Student: The target is a bacterial VapC45 PIN like domain-containing protein: MKKLLFDENISQRLVEFVNRESRLVEMAHIRQRGWSGLPDNQWIPKATQQGFVIVTGDRNETTRGYTTADLKAMGARVILLGQFWDHLGRWERAKWLVNHIEAIVNLANGMPNGTVYLVNKRGKHRAL

The starting nanobody is: EVQLVESGGGLVQAGGSLRLSCVASGITISNSIMAWYRQPPGNERDWVATIVLGFLNYADSVKGRFTVSRDNAKNTLYLQMNSLEPEDTATYYCWDSKGSIWGQGTLVTVSS

Predicted complex (target, then binder):
């Protein structure tokens, strides 16, 4: 059974609410883990080693210095929320996550190591 | 120019062991993401194992049987493969993030 780790661009309080109320899988946040200050080449392999699937809205790989190929090579499992996420306000993000969390969990449970999926506003995915 | 050269492949009986090497030139591998991939005959290339900083990660199918390691002084990545199974038959490639390149591969054949 896969567990989810949410990055800083997804609200910690929202993640805690969804984790508590949905009871689907373990859902953690990078701040809750104390990892928010770590570089990507530390926390991503660490999360991978602990069996997490990473959920994030941060698609700007060049800003972080790591490409999709780098994430795959780390053996990571990553679900990227598409550009729609940037255009949603706080309430719309909460509604979207609640409405799609079951689909995200089902996607995560099927992910091989070294996989990066992009998820659109309708909850459909494609491999990168 | 950056090059990765894999070696150590061969024919081995099921239950046997092999050690693969990947010698890098034109880059220093100590701070890069280094990974092993394999391509079974007629199939796509699959991720096998990674070393990045002090973290080691393995595909579920090889966990407990394979060990990745790095010798920074020799600029070489290793894959120790134990308890080999026929399903491990593949061409094994190393990958390096700094060069974003593949090696030529080394063939491992595991007979039953």
């Amino acid at each position: 059974m896969k567990k989810l780790l949410f990055d800083e661009n997804i609200s910690q309080r929202l993640v805690e609410f969804v984790n508590r109320e949905s009871r689907l899988v373990e859902m953690a946040h990078i701040r809750q883990r104390g990892w928010s200050g770590l570089p990507d080449n530390q926390w991503i392999p660490k999360a991978t080693q602990q069996g997490f699937v990473i959920v994030t809205g941060d698609r700007n790989e060049t800003t972080r210095g790591y490409t999709t190929a780098d994430l795959k090579a780390m053996g990571a499992r990553v679900i990227l929320l598409g550009q729609f996420w940037d255009h949603l306000g706080r309430w719309e993000r909460a509604k979207w996550l609640v409405n799609h969390i079951e689909a995200i969990v089902n996607l995560a449970n099927g992910m091989p190591n070294g996989t990066v999926y992009l998820v659109n506003k309708r909850g459909k995915h494609r491999a990168l | 120019e950056v090059q990765l050269v894999e070696s150590g492949g061969g024919l081995v009986q099921a239950g046997g062991s092999l050690r693969l090497s990947c010698v890098a030139s034109g880059i220093t591998i100590s701070n890069s993401i280094m990974a092993w991939y394999r391509q079974p005959p007629g199939n796509e290339r699959d991720w096998v194992a990674t070393i990045v900083l002090g973290f080691l990660n393995y595909a579920d199918s090889v966990k407990g049987r394979f060990t990745v390691s790095r010798d920074n002084a020799k600029n070489t990545l290793y894959l120790q493969m134990n308890s080999l199974e026929p399903e491990d038959t593949a061409t094994y490639y190393c990958w390096d993030s700094k060069g974003s390149i593949w090696g030529q591969g080394t063939l491992v054949t595991v007979s039953s």

Tutor: Every structure and binding effect we discuss is computed, not measured.

Student: Numbering each chain sequentially, the first round puts valine in place of binder Asn57, which hydrogen-bonds to the backbone of target Pro45 and Gln49 and touches Thr48. Does that leave binding unchanged?

Tutor: No, predicted binding drops sharply, and no reliable pose emerges. This particular design may depend on those hydrogen bonds, which valine's side chain cannot make.

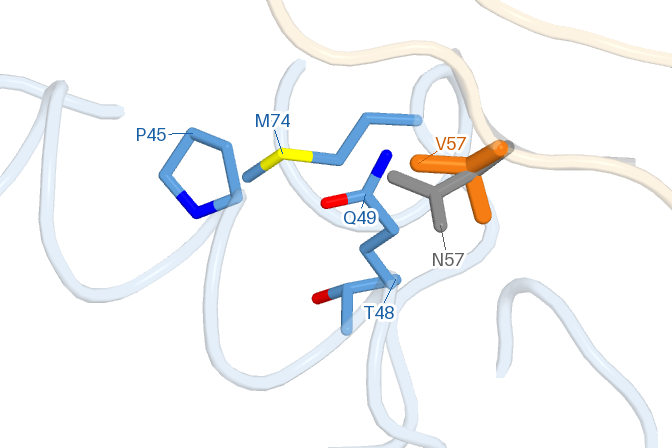
Valine (orange) in place of Asn57 (gray), near target Pro45, Thr48 and Gln49 (blue). Only one of the repeated predictions is pictured each time, with dashes for its possible hydrogen bonds; the text goes by what most predictions agree on, which may be fewer bonds.

Student: Leu53 touches target Asn41 and Gln42, while Gly54 has no steady partner. Is binding enhanced by serine in place of Leu53 and glutamate in place of Gly54?

Tutor: Yes, predicted binding is enhanced, and this becomes the baseline. Ser53 hydrogen-bonds to target Asn41; Glu54 makes no lasting contact. Polar residues may suit this polar edge, though neither replacement is isolated.

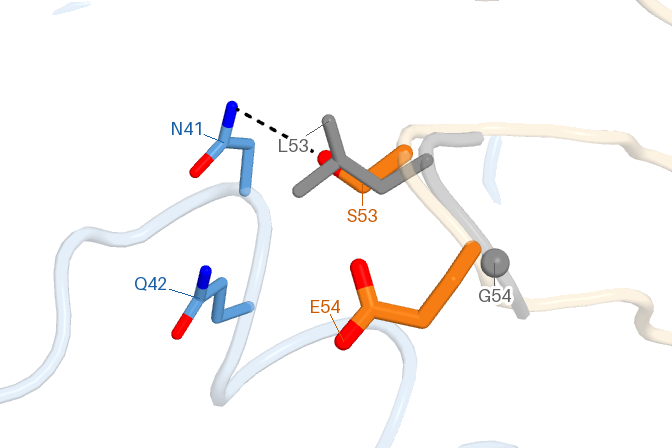
Serine and glutamate in place of Leu53 and Gly54, near target Asn41 and Gln42.

Student: Also in CDR2, Phe55 rests against target Gln42, Pro45 and Lys46. Briefly: tyrosine in place of Phe55, isoleucine in place of hydrogen-bonding Ser53, and binding?

Tutor: Badly impaired in the prediction, with no convincing pose. Losing serine's hydroxyl or adding tyrosine's could be responsible.

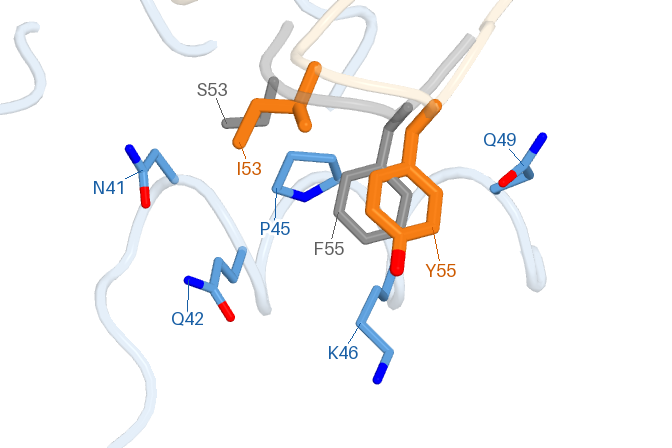
Isoleucine and tyrosine in place of Ser53 and Phe55, near target Asn41 and Pro45.

Student: Phe55 and Asn57 both meet target Pro45. Does isoleucine in place of Phe55, with tyrosine in place of Asn57, sacrifice binding strength?

Tutor: Yes, much predicted strength is sacrificed, and the placement is uncertain. The lost ring, the added bulk or both may spoil the fit.

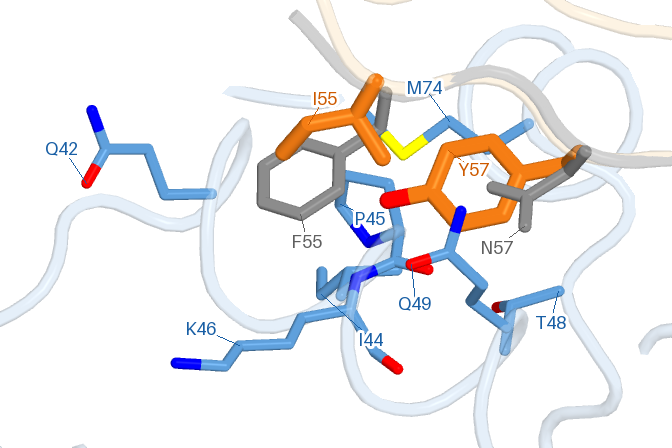
Isoleucine and tyrosine in place of Phe55 and Asn57, overlaid on the earlier pose near target Pro45 and Gln49.

Student: In CDR1, Ala35 touches target Ala73. Does proline in place of Ala35 leave binding unchanged?

Tutor: No, predicted binding goes up, so proline joins the baseline. It still touches Ala73. Binder Val52 gains target Asn41 and Met74, and Ser97 hydrogen-bonds to target Asp70, although Trp95 leaves target Ala69. Proline's rigidity may reposition its neighbours.

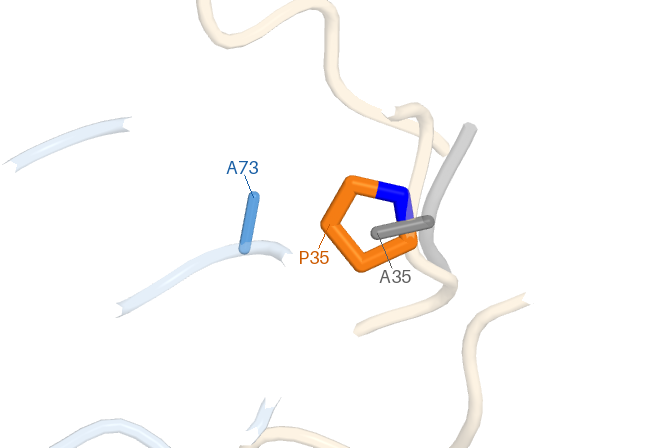
Proline in place of Ala35, near target Ala73.

Student: Is binding enhanced by arginine in place of Phe55, the ring against target Pro45 and Lys46?

Tutor: No, modelled binding is greatly diminished, without a dependable pose. Flexible arginine probably cannot reproduce the ring's nonpolar packing.

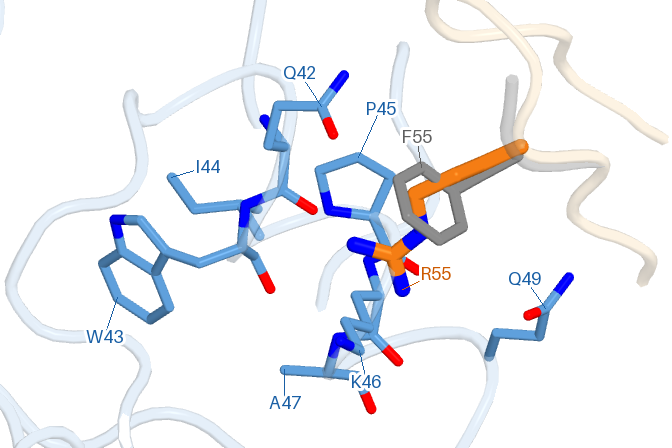
Arginine in place of Phe55, overlaid on the earlier pose near target Pro45 and Lys46.

Student: In CDR3, Lys98 forms a salt bridge with target Asp70. Briefly: tyrosine in place of Lys98 and binding?

Tutor: It severely impairs predicted binding. Tyrosine finds no steady partner, suggesting that the charge pairing helps this baseline.

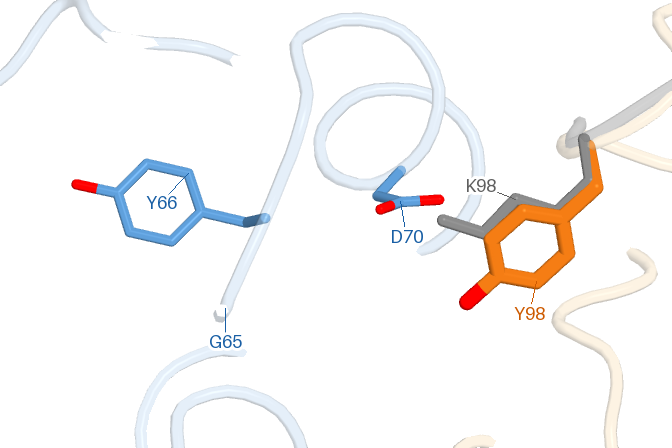
Tyrosine in place of Lys98, near target Tyr66 and Asp70.

Student: Thr50 in CDR2 touches target Met74 and hydrogen-bonds to the backbone of target Ala73. Does proline in place of Thr50 sacrifice strength?

Tutor: Yes, predicted strength falls steeply, and no clear pose remains. Proline lacks the hydroxyl and may distort the strand.

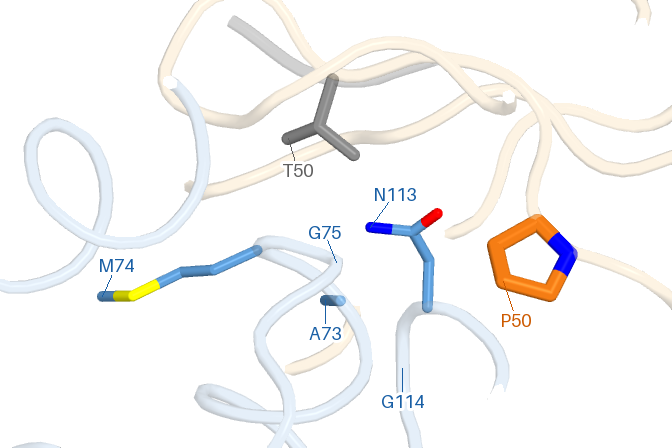
Proline in place of Thr50, overlaid on the earlier pose near target Ala73 and Met74.

Student: Val52 touches target Asn41, Pro45 and, like Thr50, Met74. Do tyrosine in place of Thr50 and phenylalanine in place of Val52 leave binding unchanged?

Tutor: No, computed binding goes far down. Tyr50 touches target Met74, Phe52 only grazes target Tyr66, and binder Ser53 loses hydrogen bonds. Together, the rings are probably too bulky.

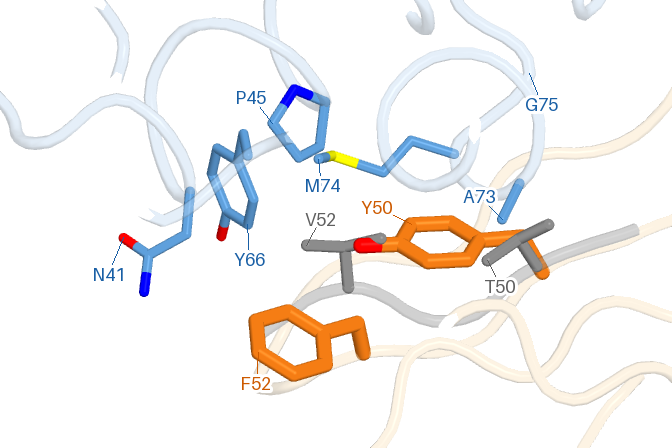
Tyrosine and phenylalanine in place of Thr50 and Val52, near target Tyr66 and Met74.

Student: Glu54 now just brushes target Gln42. Is binding enhanced by serine in place of Glu54?

Tutor: No, predicted binding is diminished. Serine has no stable contact, and binder Val52, Ser53 and Asn57 lose interactions. Glutamate may help indirectly by positioning the loop.

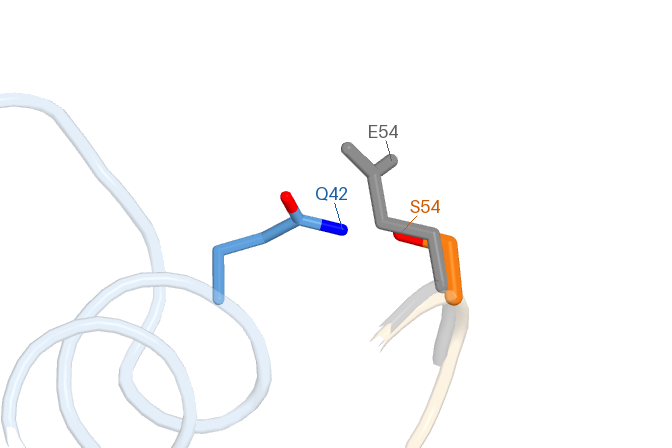
Serine in place of Glu54, near target Gln42.

Student: Pro35 sits against target Ala73. Briefly: tryptophan in place of Pro35 and binding?

Tutor: Predicted binding is heavily impaired, with no trustworthy pose. There is probably too little room for tryptophan.

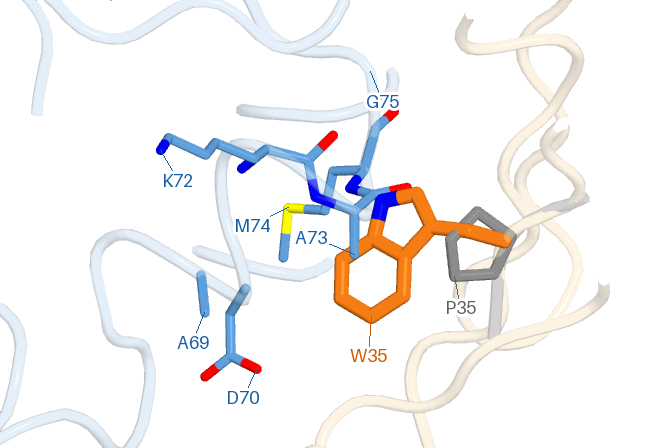
Tryptophan in place of Pro35, overlaid on the earlier pose near target Ala73.

Student: Does asparagine in place of Phe55 sacrifice strength, given that ring's contact with target Gln42, Pro45 and Lys46?

Tutor: Yes, a large loss is predicted, and the pose is unresolved. A small amide likely cannot cover this helix as phenylalanine does.

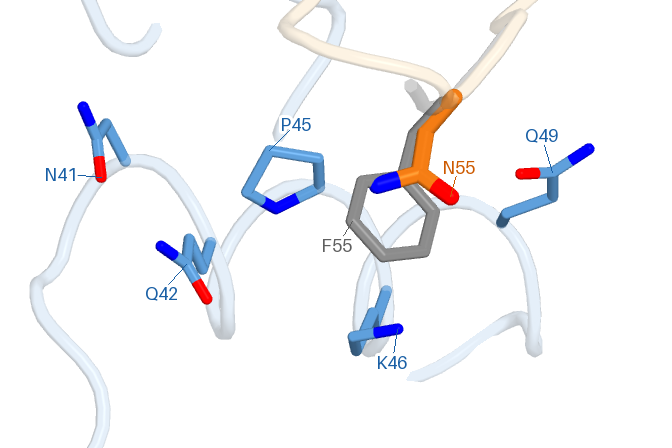
Asparagine in place of Phe55, near target Gln42, Pro45 and Lys46.

Student: Asn57 still hydrogen-bonds to target Pro45 and Gln49. On the current baseline, does valine in place of Asn57 leave binding unchanged?

Tutor: No, predicted binding goes up, and valine is kept. It nestles against target Pro45, Thr48 and Gln49, although binder Thr50 and Ser53 lose bonds to the target backbone and Lys98 stops packing against target Asp70. The replacements adopted since round one may seat the loop so that nonpolar contact now suffices.

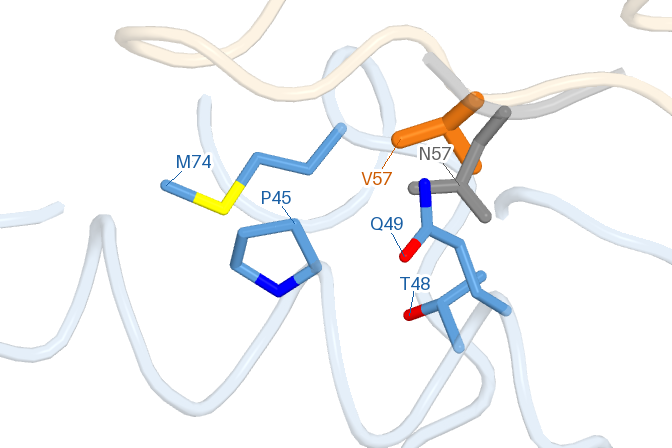
Valine in place of Asn57, near target Pro45, Thr48 and Gln49.

Student: Val52 and Phe55 share target Pro45. Is binding enhanced by threonine in place of Val52 and aspartate in place of Phe55?

Tutor: No, modelled binding is much diminished. Asp55 touches target Pro45 and forms a salt bridge with Lys46, but binder Thr52 only skims the target and neighbouring hydrogen bonds are lost. Charge pairing apparently cannot make up for nonpolar packing.

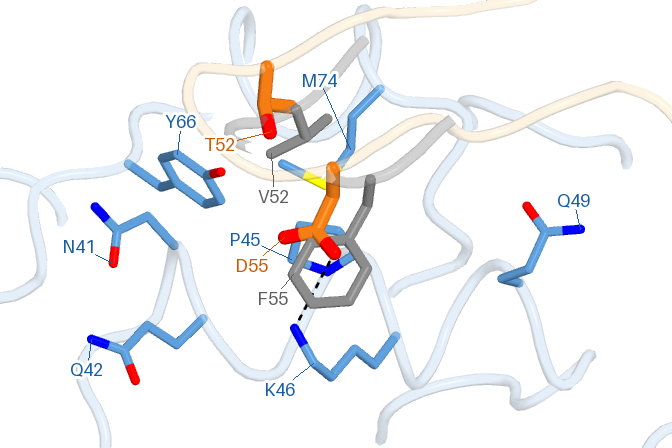
Threonine and aspartate in place of Val52 and Phe55, near target Pro45 and Lys46.

Student: Thr28 has no steady contact, while Pro35 meets target Ala73. Briefly: serine in place of Thr28, alanine in place of Pro35, and binding?

Tutor: Greatly impaired, by prediction. Alanine hardly reaches Ala73, and binder Ser97 loses target Ala69 and Asp70. That fits a positioning role for proline, though Ser28 may contribute.

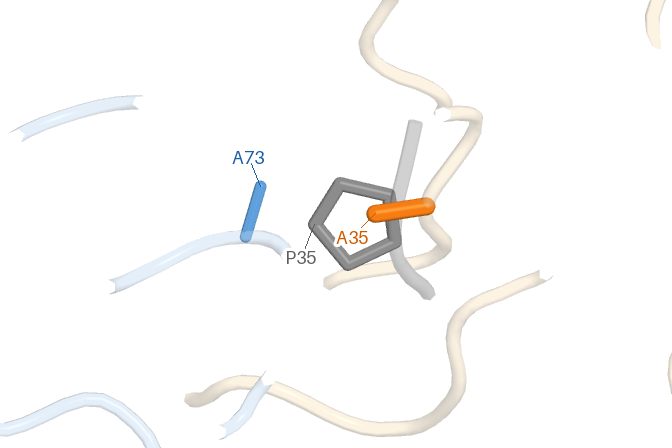
Alanine in place of Pro35, near target Ala73.

Student: Ile33 in CDR1 contacts target Tyr66, Asp70, Ala73 and Met74; binder Ser97 hydrogen-bonds to that aspartate. Do leucine in place of Ile33 and phenylalanine in place of Ser97 sacrifice strength?

Tutor: Yes, predicted strength plunges, leaving no credible pose. Altered branching, crowding or the missing hydroxyl could each explain it.

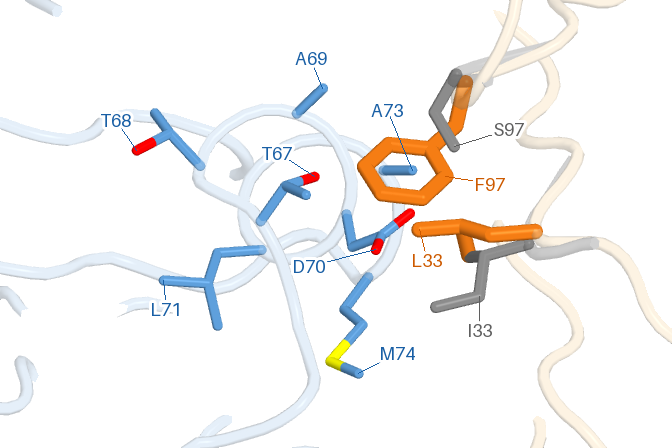
Leucine and phenylalanine in place of Ile33 and Ser97, overlaid on the earlier pose near target Asp70 and Ala73.

Student: Does threonine in place of Ile33, against that same patch, leave binding unchanged?

Tutor: No, predicted binding drops sharply. Threonine keeps only target Ala73, and binder Ser53 and Glu54 lose their bonds to target Gln42. It seems too small and polar.

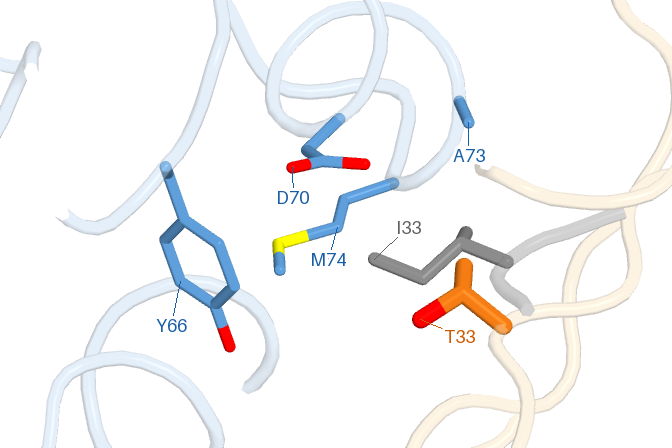
Threonine in place of Ile33, near target Tyr66, Asp70, Ala73 and Met74.

Student: Which design comes out best?

Tutor: The one carrying Pro35, Ser53, Glu54 and Val57, predicted to bind far better than the start, with a confidently modelled interface: EVQLVESGGGLVQAGGSLRLSCVASGITISNSIMPWYRQPPGNERDWVATIVSEFLVYADSVKGRFTVSRDNAKNTLYLQMNSLEPEDTATYYCWDSKGSIWGQGTLVTVSS

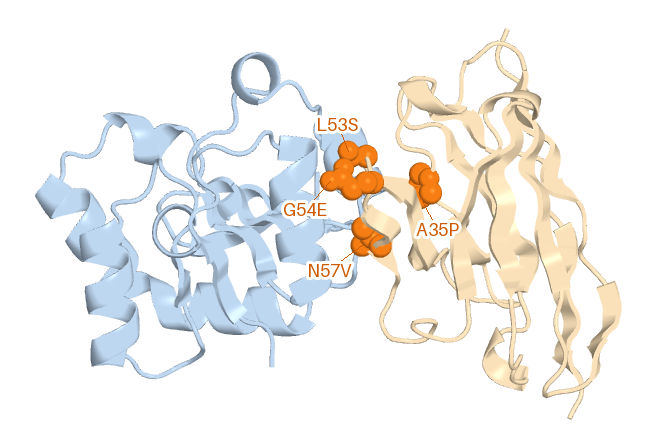
The final complex, with the target pale blue, the binder pale orange and changed side chains as orange spheres.

Student: What does this target want from a binder?

Tutor: The predictions favor closely fitted nonpolar side chains: Ile33 and Pro35 around target Ala73, and Val52, Phe55 and Val57 around target Pro45, though Val57 helps only after the other replacements. Binder Trp47 and Trp95 also make contact but go untested.

They favor polar partners alongside: Ser53 and Glu54 for target Gln42, and Ser97 for target Asp70. Binder Lys98 seems worth keeping, although its contact fades. They disfavor bulk at binder position 35, proline at 50, paired rings at 50 and 52, a small polar residue at 33, and every variant tried that gives up Phe55.